# Nanobody variants against a rubrerythrin diiron-binding domain protein

The target was the rubrerythrin diiron-binding domain-containing protein from Marispirochaeta.

Target sequence: MKETILRLIDVSMNEYLRYRNSLEKPSLQRLMDTIIDQEREHKSEIEELEEYFFEGITRESMEEGIRSLSKPLDLKDDIAGLKDIMRREEAMADLFENLAGNITETEGRVFFTQYSLDERKHAGLVQSRLELESLT

Starting nanobody, numbered sequentially along the chain: QVQLVESGGGLVQPGGSLRLSCAASGFTLSDYLMTWVRQAPGKGPEWIAVIVQDVIVSRTDSTKGRFTISRDNAKNTLYLQMTSLKPEDTALYYCAKARPRREKIDYRGPGTQVTVSS

A model of the two together, with the target as the first chain:
């Protein structure tokens, strides 16, 4: 389970970096740098967690989240990319929330509860940017 | 700007109770892991408890069952309910916005002094 979660974070970092490098606007670049940096922090912290934190998690409880996060992002333009990133951040938040709800080890619940909140903040930041980009 | 301001400390007799408050401004408390930490003279900081959403974890065994962390989202305020106070609970108590690793404090308040003395 741990390696699966780390792989999903790696997909986010790789796709977001590709999107970030295609952007021309400094404010969009800064938004993406903020999100990528926190994904890197999550990866580093999860790498240090013991495997026993993931005990009590069923594969069935995670399958829908994993499937949703395995779909490729559509990064063809700034708006389509932001929409897909927002949806991915909400899906990652749902995955972490589901993890926290199924983890019996209390310390693991603290970690994944905060990670879910972090991803929801990212989705909120992207949503706010989408609204700004919609104004002309 | 981010600000945390504690209140409710003071002098109390052994066996007494206090409720500490931590008013937050500049961010929404419920979006973050929040903690109460105490600092007694000549001792290192002691993490009492953490709260994130509905998850609460006690960090200090000697206060477990006596101290309760809670949050009022409408007032954007964190609380520490302290009961059965002992002289060894004498310390500066402060709230903090933190990361799950307790050595990663983002912001803390100036603290409120609690003195338990006969």
């Amino acid at each position: 389970m741990k390696e699966t979660i780390l792989r999903l974070i790696d997909v986010s970092m790789n796709e977001y970096l590709r999107y970030r490098n295609s952007l021309e606007k400094p404010s969009l670049q800064r938004l993406m740098d903020t999100i990528i940096d926190q994904e890197r922090e999550h990866k580093s912290e999860i790498e240090e967690l013991e495997e026993y934190f993931f005990e009590g998690i069923t594969r069935e409880s995670m399958e829908e989240g994993i499937r949703s996060l395995s779909k490729p992002l559509d990064l063809k333009d700034d708006i389509a990319g932001l929409k897909d990133i927002m949806r991915r951040e909400e899906a990652m938040a749902d995955l972490f929330e589901n993890l926290a709800g199924n983890i019996t080890e209390t310390e693991g619940r603290v970690f994944f509860t905060q990670y879910s909140l972090d991803e929801r903040k990212h989705a909120g930041l992207v949503q706010s940017r989408l609204e700004l980009e919609s104004l002309t | 700007q981010v600000q945390l301001v504690e209140s409710g400390g003071g002098l109390v007799q052994p066996g007494g109770s206090l409720r500490l408050s931590c008013a937050a401004s500049g961010f929404t408390l419920s979006d973050y892991l929040m903690t109460w930490v105490r600092q007694a003279p000549g001792k290192g900081p002691e993490w009492i408890a953490v709260i994130v959403q509905d998850v609460i974890v006690s960090r200090t065994d000697s206060t477990k069952g006596r101290f309760t962390i809670s949050r009022d989202n409408a007032k954007n305020t964190l609380y520490l309910q302290m009961t059965s106070l002992k002289p060894e609970d004498t310390a500066l108590y402060y709230c903090a916005k933190a990361r799950p690793r307790r050595e990663k404090i983002d912001y803390r308040g100036p603290g409120t002094q609690v003195t338990v003395s006969s």

All structures and binding effects here were computed, and it would take experiments to confirm them.

## V52L

With V52L in CDR2, the mutant scored far below the starting sequence. The binder's V52 had rested against target residues V110, T113 and Q114, whereas the leucine version could not be placed reliably on the target. The site probably had little room for a longer side chain, and valine stayed.

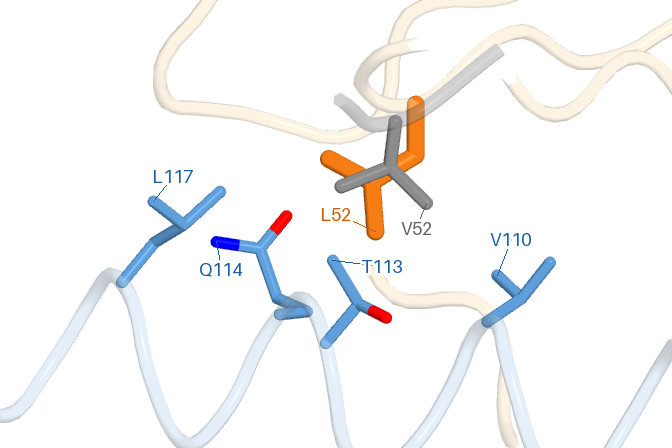
V52L beside target V110, T113, Q114 and L117, with the old side chain in gray, the new one in orange and target residues in blue. Dashes in these pictures mark polar contacts in a single prediction; the text counts only contacts that most of the models share.

## P100I

Swapping P100 in CDR3 for isoleucine increased predicted affinity, and this mutant became the parent sequence. Proline had touched target F111 and Q114. Isoleucine lay against V110 and F111 and made a backbone hydrogen bond to Q114.

Nearby, the binder's A98 gained a backbone hydrogen bond to target Q114, while its L33 traded one for a packing contact. Binder V50 reached target V110, and binder V52 lost touch with Q114. Unlike proline, isoleucine has a backbone NH to donate, so both hydrogen bonding and better coverage of the hydrophobic patch may have contributed.

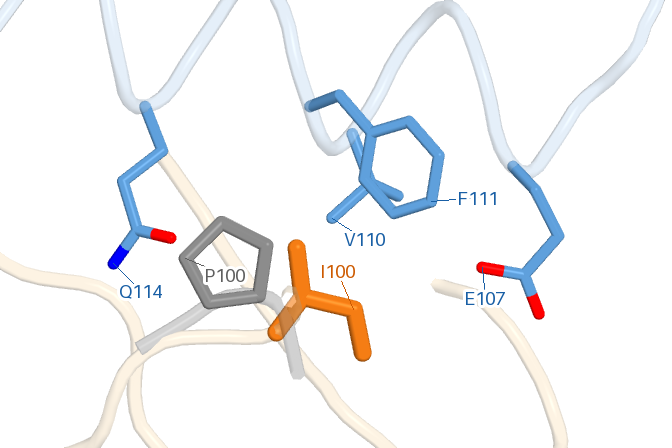
P100I with target E107, V110, F111 and Q114.

## D31E

The CDR1 swap D31E left predicted affinity about the same. Both residues made a backbone hydrogen bond to target K121, a contact that apparently gained nothing from a longer acidic side chain. The parent sequence kept D31.

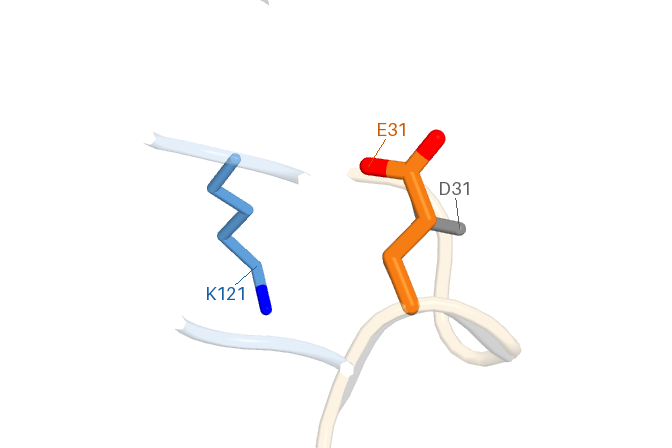
D31E next to target K121.

## R59N

R59N, in CDR2, was expected to hurt binding severely. Arginine had formed a salt bridge with target E107, and with asparagine the model found no dependable binding arrangement. A short, neutral amide presumably could replace neither the reach nor the charge of arginine, which was retained.

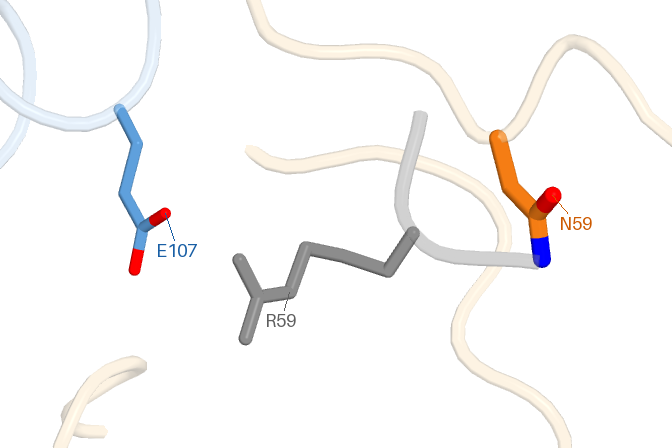
R59N and target E107.

## D31N and R59L

Combining D31N in CDR1 with R59L in CDR2 gave a mutant that ranked far worse than the parent sequence. N31 lost the backbone hydrogen bond to target K121 and only grazed L117. L59 gave up the salt bridge to target E107 and made no lasting contact. Given R59N, the missing bridge was a likely cause, although the two swaps were not separated. Neither was kept.

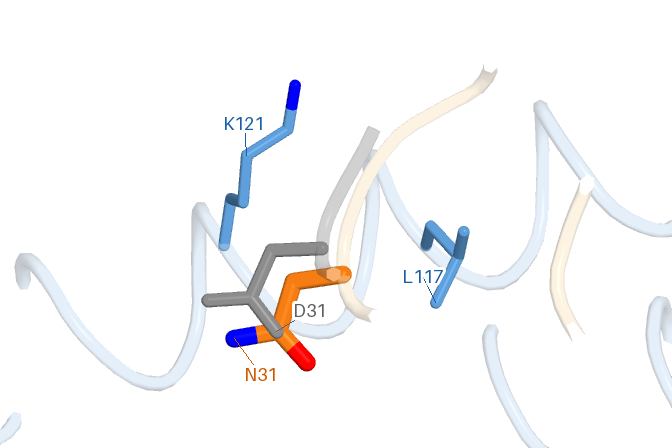
D31N with target L117 and K121.

## R102K

After R102K in CDR3, the mutant scored roughly level with the parent sequence and was not carried forward. Arginine had hydrogen-bonded to target S44 and paired with E48, while lysine held no consistent contact. Losing these at no apparent cost suggested that they contributed little.

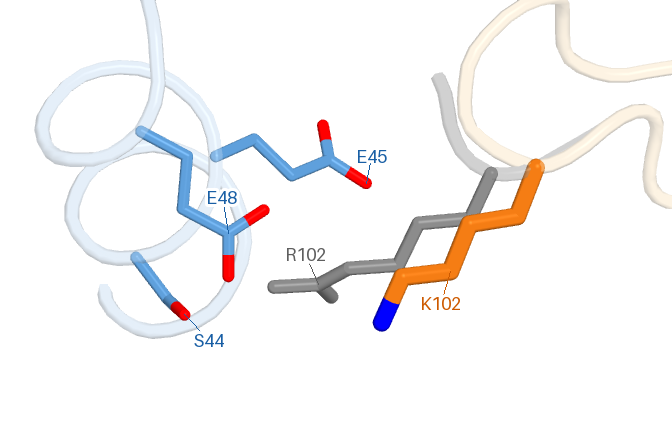
R102K near target S44, E45 and E48.

## R101L

Predicted affinity decreased when the neighbouring R101 became leucine. Arginine had lain against target E45, L49 and F111 and formed a salt bridge with E48. Leucine kept only the E45 and F111 contacts. A purely hydrocarbon side chain probably served just part of this mixed acidic and hydrophobic surface, and the swap was dropped.

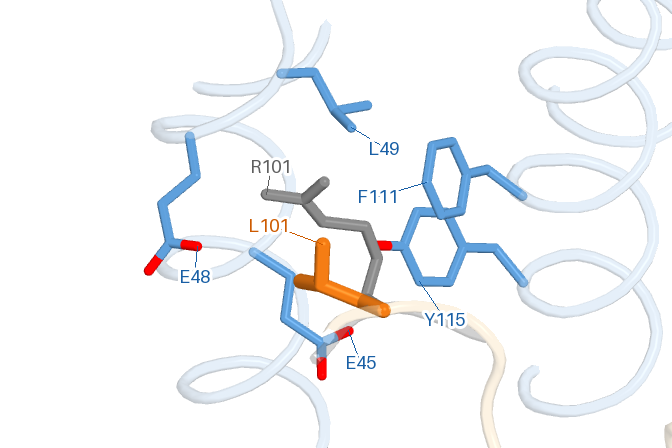
R101L among target E45, E48, L49, F111 and Y115.

## S30R and R101Y

With S30R in CDR1 and R101Y in CDR3 together, the modelled interface improved, and both entered the parent sequence. S30 had made no stable contact, and R30 merely brushed target L117. Y101 lost arginine's salt bridge and its contact with target L49, but packed against E45, E48 and F111 and hydrogen-bonded to E48. The binder's V52 also regained target Q114.

Tyrosine offers a broad ring with a polar tip, a plausible match for a phenylalanine flanked by glutamates. The contacts pointed toward position 101, but neither swap was tested alone, so the gain belonged to the pair.

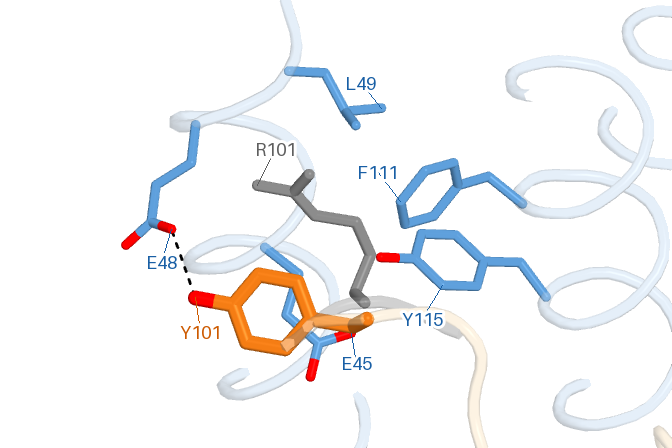
R101Y with target E45, E48, L49, F111 and Y115.

## Y101L

The Y101L mutant ranked far worse than the new parent sequence. Leucine again touched target E45 and F111 but lost both the packing and the hydrogen bond at E48. Elsewhere, binder V52 let go of target Q114, and binder R99 gained a salt bridge to target E45, which evidently did not compensate. Tyrosine stayed.

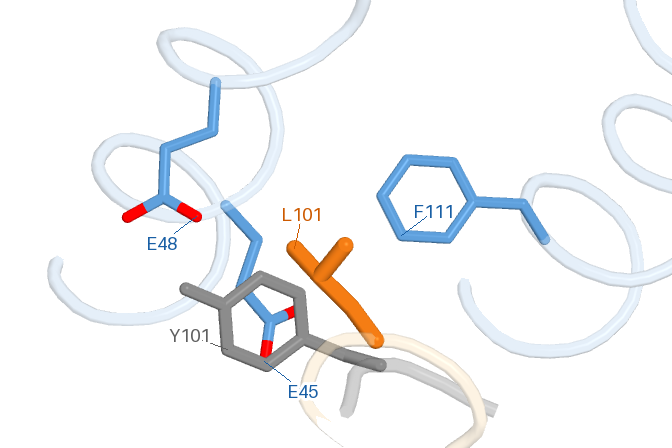
Y101L beside target E45, E48 and F111.

## Y101K

Lysine at the same position, Y101K, scored below the parent sequence and was set aside. It preserved packing against target E45, E48 and F111 and replaced the E48 hydrogen bond with a salt bridge. The binder's V55, R99 and R102 picked up contacts with target V110, E45 and S44, respectively, while its V52 lost Q114.

These contacts did not readily explain the decline. Possibly a rigid ring fitted the surface better than a flexible, charged chain.

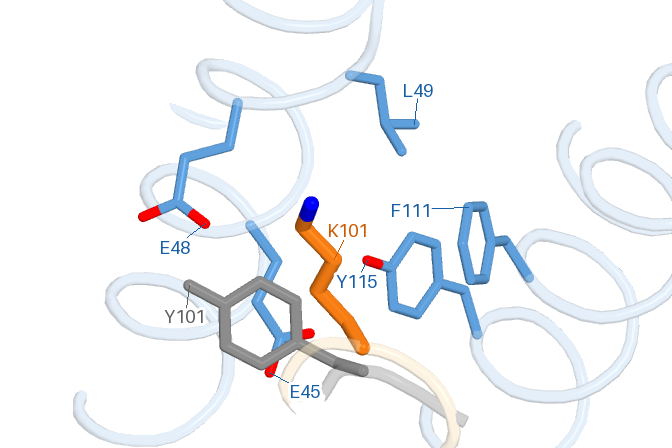
Y101K with target E45, E48, L49, F111 and Y115.

## V57L

In CDR2, V57L was expected to help binding, and it joined the parent sequence. Valine had touched target T106 and V110; leucine kept both and also reached E107. Binder V55 gained contact with target V110, while binder V52 lost Q114. Position 57 seemed to have room for the extra carbon that position 52 had not tolerated.

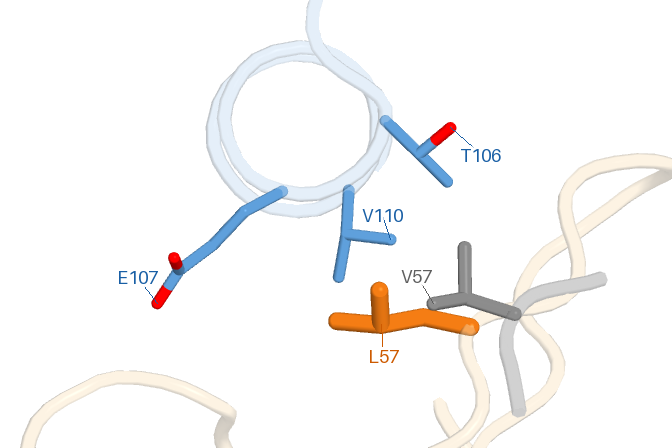
V57L against target T106, E107 and V110.

## D31F and R99K

The modelled interface deteriorated with D31F in CDR1 plus R99K in CDR3, and neither was adopted. F31 preserved the backbone hydrogen bond to target K121. R99 had packed against target Q114 and formed a salt bridge with D118, whereas K99 paired with E45 instead. That change of partner was a plausible cause, though a cost from phenylalanine could not be excluded.

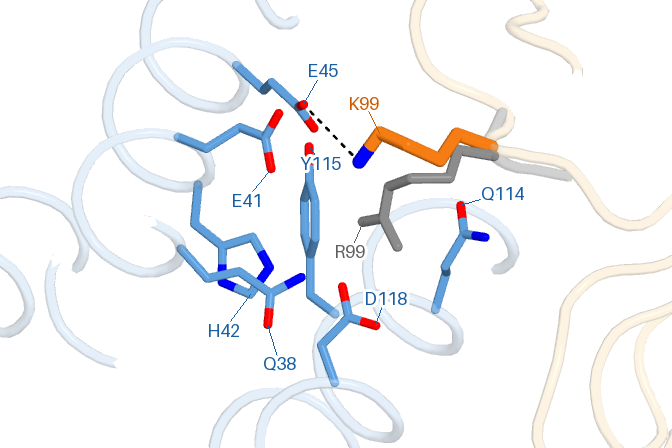
R99K amid target Q38, E41, H42, E45, Q114, Y115 and D118.

## L33I

L33I in CDR1 lowered predicted affinity, so leucine remained. Leucine had touched target Q114, and isoleucine touched both Q114 and V110. The contacts alone therefore did not account for the result; branching closer to the backbone may have fitted less comfortably.

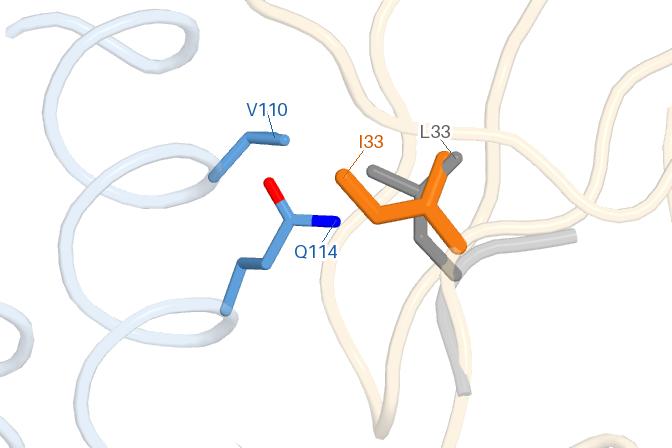
L33I with target V110 and Q114.

## L57M

The CDR2 mutant L57M ranked alongside the parent sequence, which kept leucine. Methionine covered the same target residues, T106, E107 and V110, suggesting that either hydrophobic side chain had enough reach.

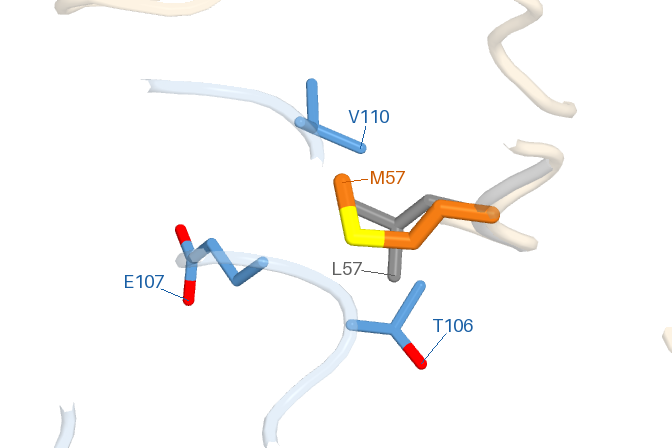
L57M beside target T106, E107 and V110.

## Q53V

Little changed in predicted affinity with Q53V, also in CDR2. Glutamine and valine both rested on target T113 and L117, so the amide was probably dispensable for this contact. Q53 was left in place.

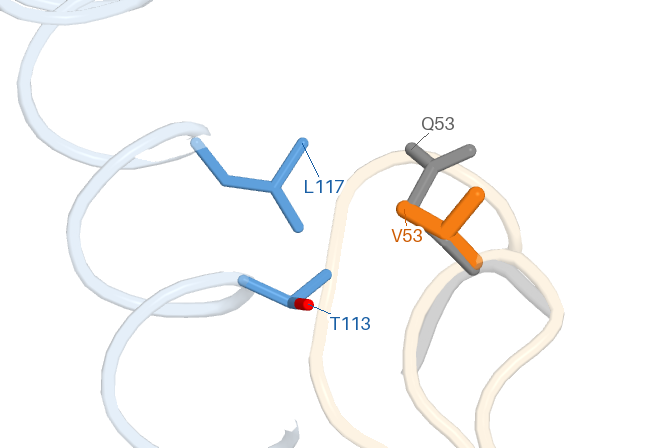
Q53V near target T113 and L117.

## Y101V

Replacing the CDR3 tyrosine with valine, Y101V, ranked worse than the parent sequence. Valine maintained contact with target E45 and F111 but, being short and nonpolar, offered nothing to E48. New links from binder R99 to target E45 and from binder R102 to target S44 apparently did not make up the difference, and the swap was discarded.

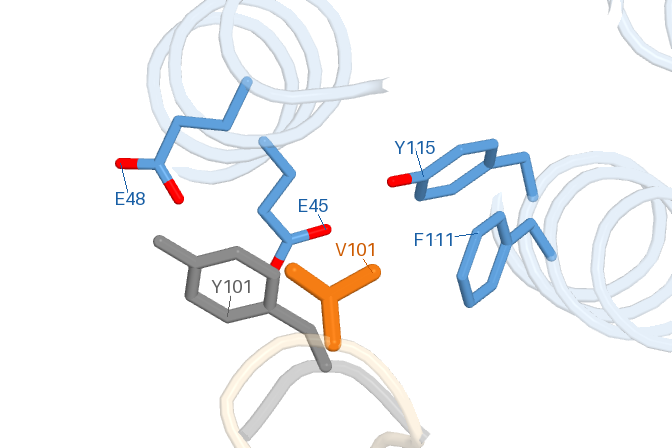
Y101V with target E45, E48, F111 and Y115.

## S30R, V57L, P100I and R101Y together

The best design overall carried these four swaps and scored far above the starting nanobody, with a confidently modelled interface.

Final sequence: QVQLVESGGGLVQPGGSLRLSCAASGFTLRDYLMTWVRQAPGKGPEWIAVIVQDVILSRTDSTKGRFTISRDNAKNTLYLQMTSLKPEDTALYYCAKARIYREKIDYRGPGTQVTVSS

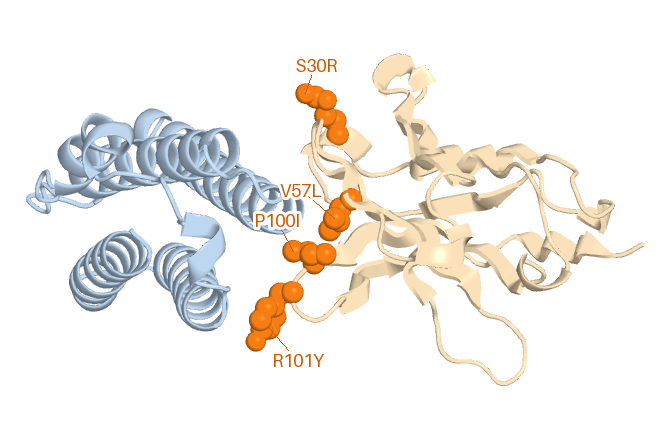
The final complex, with the target in pale blue, the binder in pale orange and the side chains changed by S30R, V57L, P100I and R101Y as orange spheres.

## What the predictions favored

Around target V110 and F111, the predictions favored hydrophobic binder residues of particular shapes: isoleucine at 100, leucine or methionine at 57, and a compact valine at 52. Target Q114 was held by the binder's L33 and by backbone hydrogen bonds from its A98 and I100.

For the target's acidic residues, the models preferred binder R59 opposite E107 and, less certainly, binder R99 opposite D118. At binder position 101, tyrosine outranked leucine, valine and lysine, probably because it combined aromatic packing with a hydrogen bond to target E48.

The binder tolerated D31E, Q53V and R102K without predicted gain. The changes to avoid were leucine at 52, isoleucine at 33, loss of arginine at 59, aliphatic residues or lysine in place of Y101, and the pairing of D31F with R99K.